# Swapping side chains on a minibinder against a bacterial DNA polymerase beta domain protein

The target is a DNA polymerase beta domain protein region from bacteria, possibly a single domain of a larger protein.

Target sequence: MRVFGSVARGESDEKSDVDFLVDLEPGRTLFDLSGLLLDLERVLEAPVDVVTERGLRPRVRARVLAEAVTL

Starting design: MPYTRKDLEEVASKFTGEPAELVKRILALKEKYKNSPIAFQTAALRAMYEYRNKFNKEETALLNKFMDVILDVHLAEYNQ

Modelled complex:
Amino acid sequence: MRVFGSVARGESDEKSDVDFLVDLEPGRTLFDLSGLLLDLERVLEAPVDVVTERGLRPRVRARVLAEAVTL
Amino acid sequence: MPYTRKDLEEVASKFTGEPAELVKRILALKEKYKNSPIAFQTAALRAMYEYRNKFNKEETALLNKFMDVILDVHLAEYNQ
């Protein structure tokens, strides 16, 4: 699991979304990912976006992958 | 090869019952978030959580394919 966007760049404030780049491991489903989304929002008490590499626009994919930080 | 709108219509038609309700909602979310692929994906995941106990194993696999298809179509339409 990686973080990207303003948090990964050190530019976040209290209202910033936290953007997670997540890969589905074998044996996991999209419902597992949906549960992770809600768990992350509960823990962080902040808006969360969850995206897979496939779901990134081609034009921004390289930038997101380059700035993403492993947690 | 990316999936097309024809592929999306075909896979969506295979759902019945409560799974079909989720699929309709995700199709509506695609239009609502046509200009934000990340917001679409997050909204779709939230909707999926509400149906987490309404899918059997085969329907879950079909949902995985549906999401691959709809993401390709959404990104293609966004990049026009």

Every structure and outcome here is computed, and none rests on a binding measurement.

The 80-residue binder meets the target mainly through its third and fourth helices. From helix 3, Ile38, Thr42, Leu45 and Tyr49 lie across a target helix and the neighbouring strands, while Arg46 forms a salt bridge with target Glu41. Binder residues Met48, Arg52, Phe55, Thr60, Leu63 and Met67 gather around target Leu30 and Phe31. Farther along helix 4, Asp68 and Asp72 pair with target Arg54, and the binder's Leu75 and Tyr78 reach target Arg57.

Each variant is compared with the parent, the best design up to that point. Swapped residues always belong to the binder.

## Glutamate in place of Asp7

Asp7 sits in helix 1 and has no lasting contact with the target. With glutamate there, predicted binding is essentially unchanged, and the parent stays. The longer side chain keeps the same charge and still does not engage the target.

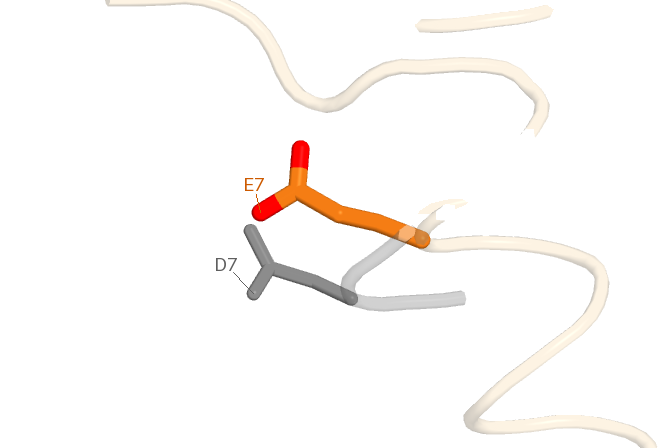
Glutamate in place of Asp7, with no target residue near enough to draw; close-ups show the old side chain in gray, the new one in orange and target residues in blue. Dashes in these pictures mark polar contacts in a single prediction; the discussion ignores those that don't recur across predictions.

## Histidine in place of Thr60

Thr60, in helix 4, rests against target Thr29 and Phe31. The histidine variant is a poorer predicted binder and is dropped.

His60 touches the same residues, and binder Ile38 even gains contact with target Leu56, so the contacts do not explain the loss. An imidazole ring may fit this spot less comfortably than compact threonine.

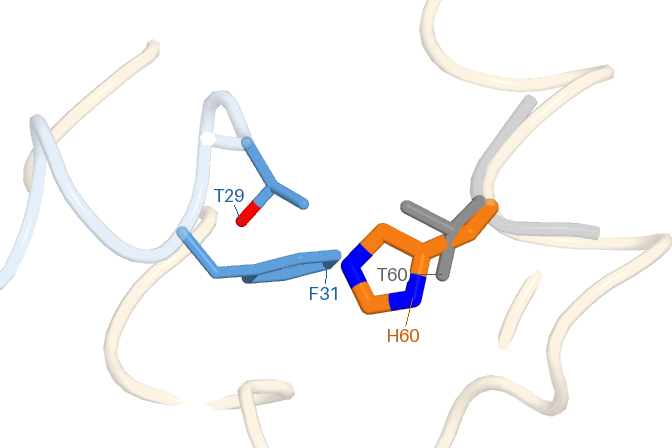
Histidine in place of Thr60, with target Thr29 and Phe31.

## Tryptophan in place of Tyr49, leucine in place of Phe55

Tyr49 in helix 3 covers target Ser34, Gly35 and Leu38, and Phe55, in the following loop, leans on target Phe31. Together the swaps are predicted to impair binding, so neither is kept.

Both new residues retain their partners, but binder Thr60 loses touch with target Thr29. A larger ring at 49 or the loss of a ring at 55 could shift the fit; this variant cannot tell them apart.

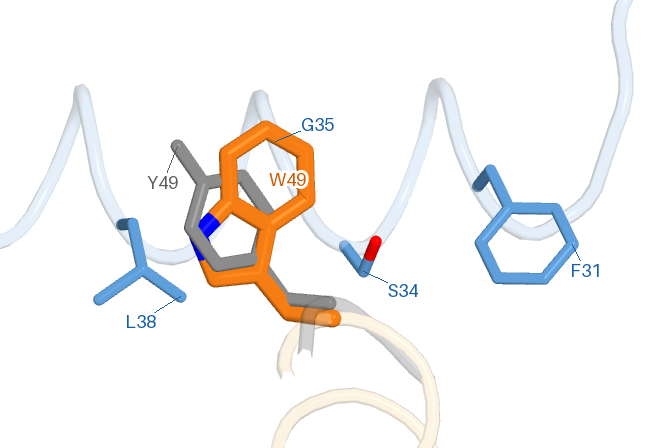
Tryptophan in place of Tyr49, with target Phe31, Ser34, Gly35 and Leu38.

## Histidine in place of Asn64

Asn64, in helix 4, only grazes target Leu30. Histidine here makes a better predicted binder, and this variant becomes the parent.

His64 lies against target Thr29 and Leu30 and hydrogen bonds to the Leu30 backbone. Elsewhere, binder Ile38 picks up target Val51, and binder Leu71 meets target Gly55. The gain probably comes from histidine offering both a flat packing surface and a polar ring nitrogen where asparagine hardly reached.

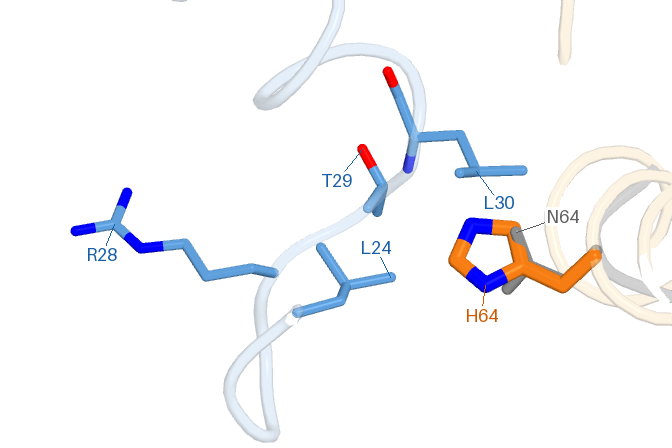
Histidine in place of Asn64, with target Leu24, Arg28, Thr29 and Leu30.

## Aspartate in place of Thr60

Thr60 contacts target Thr29 and Phe31, a helical turn from the newly added His64. The aspartate variant is inferior by the score and is discarded.

Asp60 keeps target Thr29 but loses Phe31, and binder His64 gives up both its packing and its backbone hydrogen bond. A carboxylate is costly to strip of water, so it likely sits badly beside the phenyl ring and unsettles its neighbour.

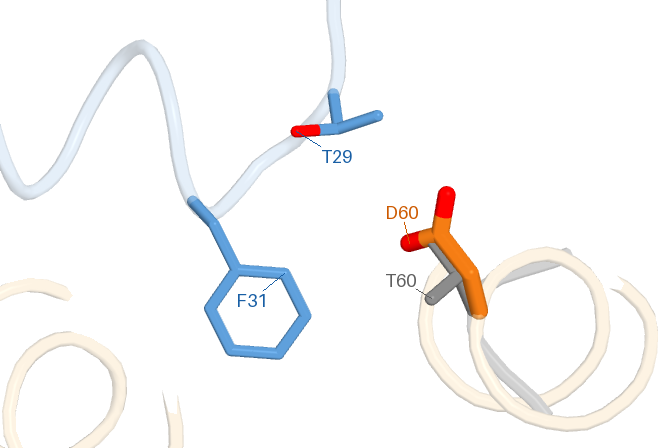
Aspartate in place of Thr60, with target Thr29 and Phe31.

## Serine in place of both Leu45 and Tyr49

In the starting model, Leu45 nestles against target Leu33, Ser34 and Val50, while Tyr49, a turn along helix 3, covers target Ser34, Gly35 and Leu38. The double swap is predicted to impair binding severely and is rejected.

The binder can no longer be placed on the target with confidence, so there are no new contacts to read. Small polar serines presumably leave this largely hydrophobic surface uncovered, though the share owed to each swap is unknown.

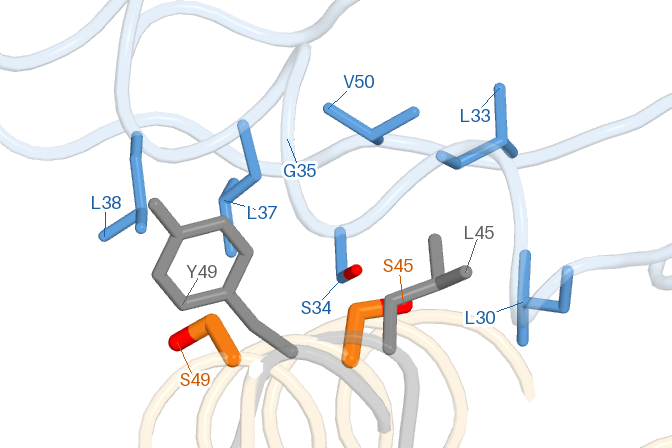
Serine in place of Leu45 and Tyr49, with target residues including Leu33, Ser34, Gly35, Leu37, Leu38 and Val50.

## Serine in place of Met1

Met1, at the binder's amino terminus, makes no persistent contact with the target. The serine variant is superior by the score and becomes the parent. Ser1 does not engage the target either, so the contacts offer no explanation for the gain.

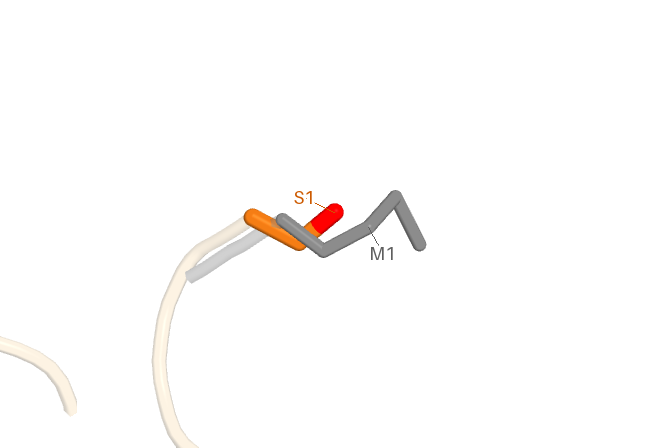
Serine in place of Met1, with no target residue close enough to draw.

## Methionine in place of Arg52

Arg52, in the loop after helix 3, lies against target Phe31. Methionine leaves predicted binding about where it was, and arginine stays. Met52 touches the same ring, which suggests that this contact needs nonpolar surface more than positive charge.

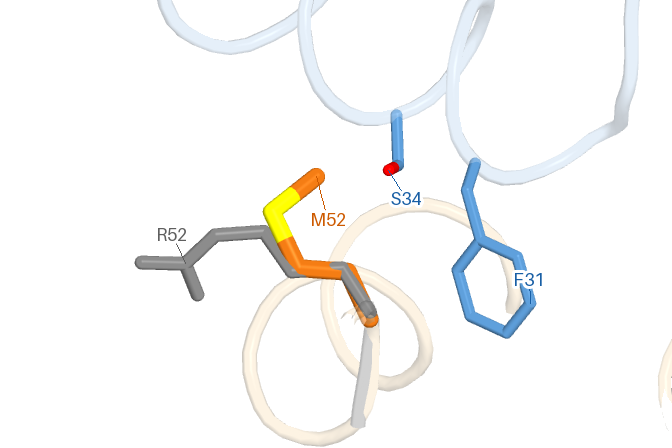
Methionine in place of Arg52, with target Phe31 and Ser34.

## Tryptophan in place of Leu75, glutamine in place of Tyr78

In the parent, Leu75 of helix 4 contacts target Gly55, Leu56 and Arg57, and Tyr78 in the tail rests on that same arginine. The pair is predicted to improve binding, and both swaps are carried forward.

Trp75 keeps leucine's partners and extends to target Pro58, while Gln78 hydrogen bonds to target Arg57. There are costs in helix 3: Gln41 leaves target Val51, and Thr42 loses its packing on target Asp49 and its hydrogen bond to the target's Val50 backbone. A broad indole plausibly suits a loop presenting glycine and proline, but neither swap can be credited alone.

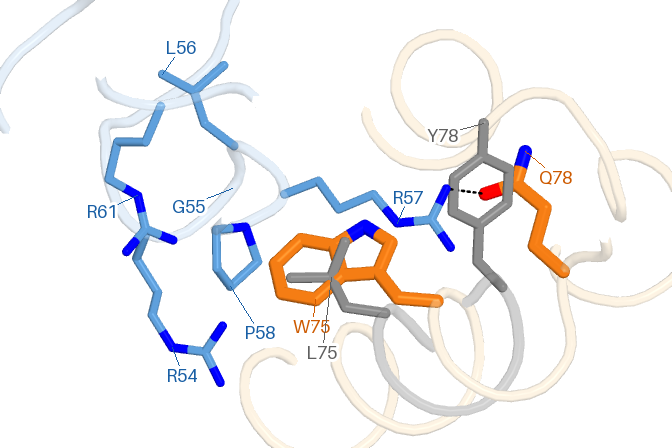
Tryptophan in place of Leu75 and glutamine in place of Tyr78, with target Arg54 through Pro58 and Arg61.

## Valine in place of Thr60

Thr60 still sits against target Thr29 and Phe31. The valine variant is level with the parent by the score and is not adopted.

Val60 keeps both partners, and binder Trp75 adds contact with target Arg54. Valine has nearly threonine's shape without the hydroxyl. Taken with histidine and aspartate, this suggests that the position prefers a small, uncharged side chain.

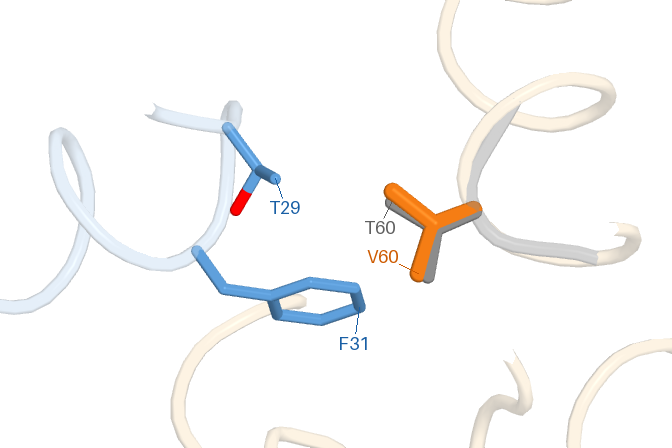
Valine in place of Thr60, with target Thr29 and Phe31.

## Phenylalanine in place of Gln41

Gln41, in helix 3, touches target Gly55 and hydrogen bonds to its backbone. Phenylalanine gives a poorer predicted binder, so glutamine stays.

The ring reaches target Leu30, Leu33, Val50, Val51 and Thr52, and binder Thr42 recovers its lost contacts. However, the bond to target Gly55 disappears and binder Trp75 leaves that glycine. Binder Asp68 also loses its backbone hydrogen bond to target Arg54, and Asp72 its salt bridge. The added hydrophobic packing apparently fails to repay a loosened hold on this loop.

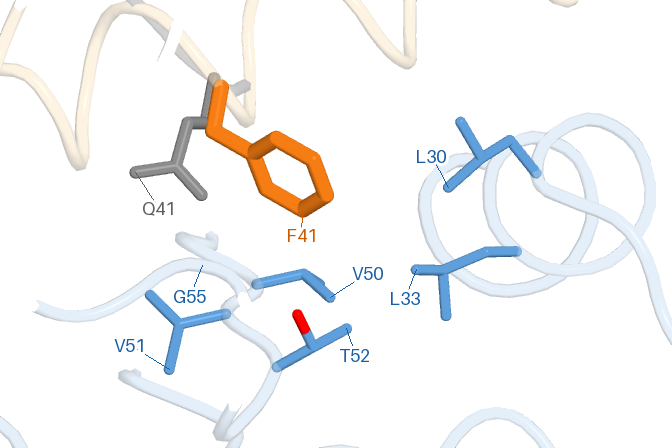
Phenylalanine in place of Gln41, with target Leu30, Leu33, Val50, Val51, Thr52 and Gly55.

## Glutamine in place of Met48

Met48 reaches from helix 3 to target Leu30 and Phe31. Glutamine makes little difference to predicted binding, and the parent is retained.

Gln48 holds the same partners, while binder Leu45 gains target Leu37 and binder Leu63 gains target Leu30. Similar length and flexibility may let glutamine stand in despite its polar tip.

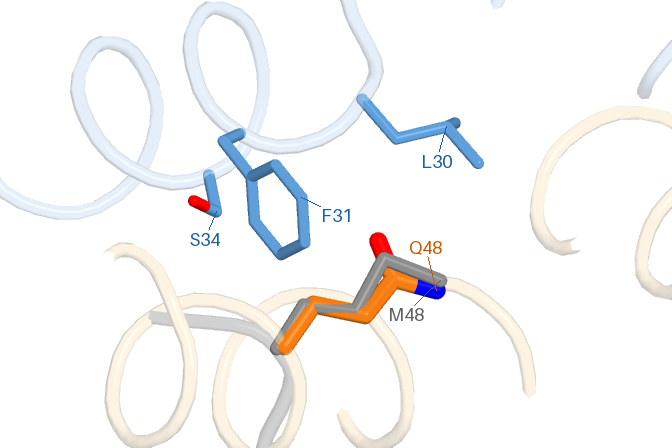
Glutamine in place of Met48, with target Leu30, Phe31 and Ser34.

## Valine in place of Arg46, glutamate in place of Leu71

Arg46 in helix 3 pairs with target Glu41, and Leu71 in helix 4 lightly brushes target Arg54 and Gly55. This variant is a much poorer predicted binder and is set aside.

Val46 cannot form the salt bridge and scarcely reaches target Leu37, while Glu71 only skims target Gly55. At target Arg54, the backbone hydrogen bond of binder Asp68 and the salt bridge of Asp72 are lost. Binder Trp75 shifts, hydrogen bonding to the target's Gly55 backbone and touching target Val60. Removing a charge pair and placing another acid beside the binder's aspartates could each contribute.

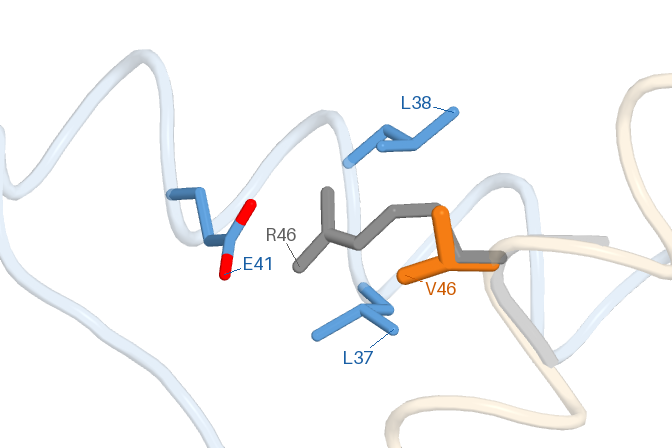
Valine in place of Arg46, with target Leu37, Leu38 and Glu41.

## Isoleucine in place of Tyr51, lysine in place of Arg52

Tyr51, at the end of helix 3, has only glancing contact with target Phe31, while Arg52 rests on it. The variant scores about the same as the parent, and neither swap is kept. Ile51 loses touch with the target and Lys52 preserves the packing, so the tyrosine's contact seems dispensable.

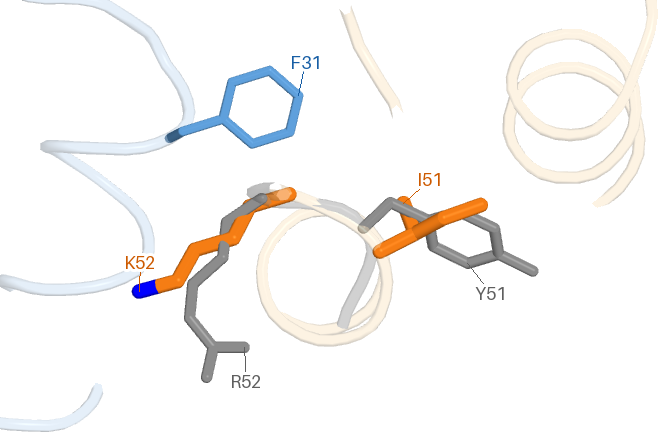
Isoleucine in place of Tyr51 and lysine in place of Arg52, with target Phe31.

## Valine in place of Arg52

Arg52's partner remains target Phe31. Predicted binding hardly moves with valine, and the parent stands. Even this short side chain reaches the ring, so neither length nor charge appears to matter much here.

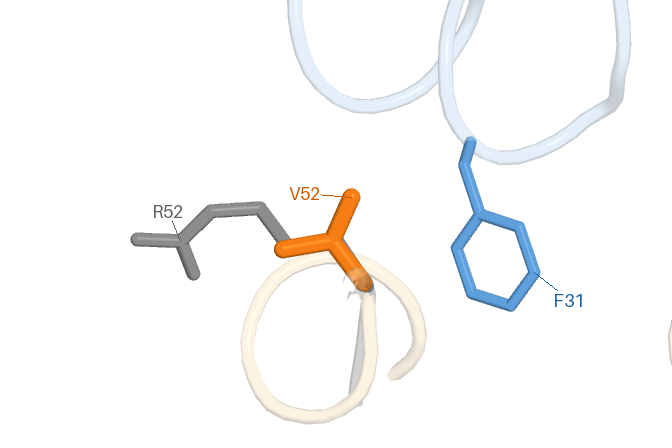
Valine in place of Arg52, with target Phe31.

## Glutamate in place of Asp68, tyrosine in place of Trp75

Asp68 holds target Arg54 through packing, a salt bridge and a backbone hydrogen bond. Trp75, also in helix 4, spans target Gly55 to Pro58. These swaps are predicted to impair binding and are dropped.

Glu68 is left with only faint contact to target Arg54. Tyr75 hydrogen bonds to the target's Gly55 backbone but misses Pro58, and binder Gln78 loses its bond to target Arg57. Both swaps look conservative, yet either change in reach could spoil a close fit.

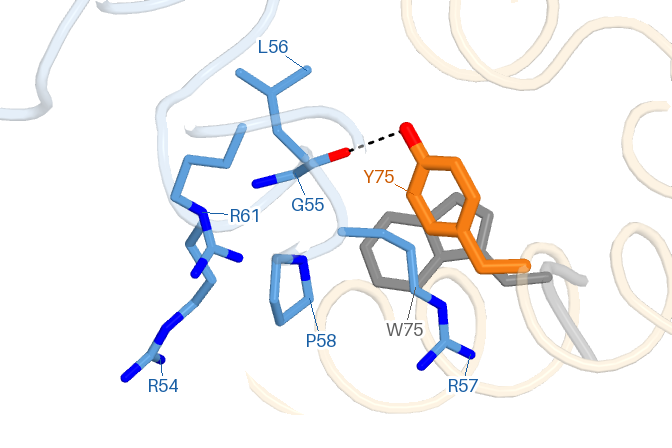
Tyrosine in place of Trp75, with target Arg54 through Pro58 and Arg61.

## Valine in place of His64, tryptophan in place of Asp68

These helix 4 residues both make polar contacts: His64 with the backbone of target Leu30, and Asp68 with target Arg54. The variant is far inferior by the score and is rejected.

Val64 hardly reaches target Thr29 and Leu30. Trp68 lies on target Leu30 and Arg54 but makes neither of aspartate's polar links. Binder Gln41, Arg52 and Thr60 also lose packing, despite new contacts at Ile38 and Trp75. Hydrophobic bulk seems a poor substitute for these directed interactions, though the two effects cannot be separated.

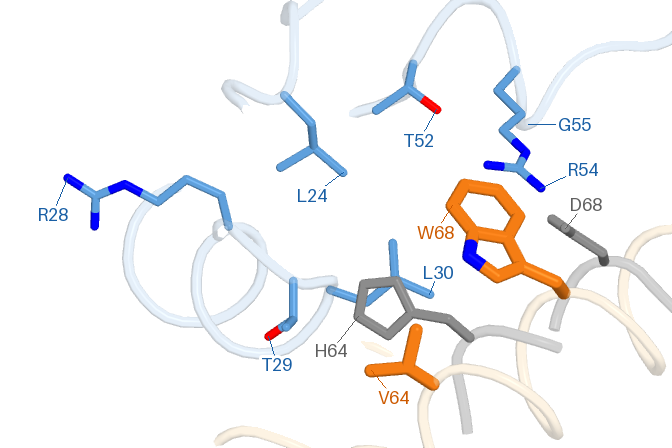
Valine in place of His64 and tryptophan in place of Asp68, with target residues including Thr29, Leu30, Arg54 and Gly55.

## Histidine in place of Tyr49

Tyr49 lies over target Ser34, Gly35 and Leu38. Histidine is about as good a predicted binder, and tyrosine remains.

His49 keeps only target Leu38, while binder Trp75 adds target Arg54. Full coverage of the serine and glycine therefore seems unnecessary, at least with Leu45 still present.

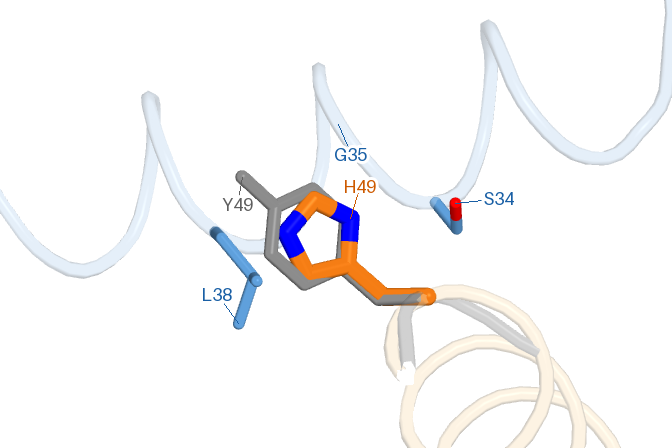
Histidine in place of Tyr49, with target Ser34, Gly35 and Leu38.

## The final design

The best design carries serine in place of Met1, histidine in place of Asn64, tryptophan in place of Leu75 and glutamine in place of Tyr78. It is a far better predicted binder than the starting design, and its interface is modelled with confidence.

Final sequence: SPYTRKDLEEVASKFTGEPAELVKRILALKEKYKNSPIAFQTAALRAMYEYRNKFNKEETALLHKFMDVILDVHWAEQNQ

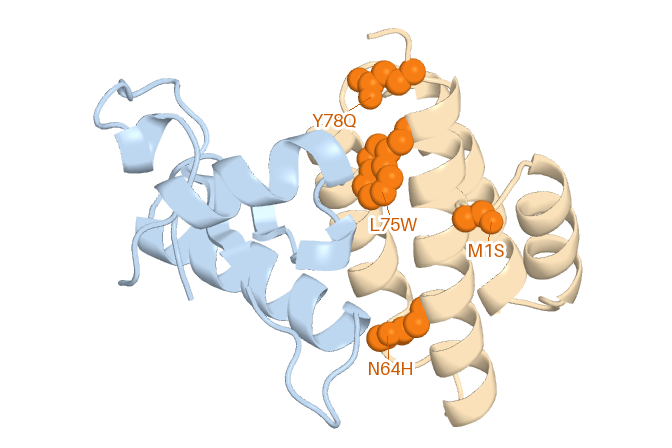
The whole final complex, with the target in pale blue, the binder in pale orange and the side chains that differ from the start as orange spheres.

## What this target wants from a binder

Along the target helix from Leu30 to Leu38, the predictions favor substantial side chains: leucine at binder position 45, and tyrosine or histidine at 49. Around target Phe31, position 60 does best with threonine or valine, while 48 accepts methionine or glutamine and 52 tolerates varied side chains.

They also favor well-placed polar groups. Histidine at 64 and glutamine at 41 bond to the target backbone at Leu30 and Gly55. Aspartates at 68 and 72 hold target Arg54, and arginine at 46 pairs with target Glu41, although none of these charged residues was swapped alone. Tryptophan at 75 with glutamine at 78 suits the target's Gly55 to Pro58 stretch.

The predictions argue against shrinking 45 and 49 together, putting histidine or aspartate at 60, and trading polar anchors for hydrophobic bulk. Every variant that weakens the links to target Arg54 is a poorer predicted binder, even when it gains contacts elsewhere.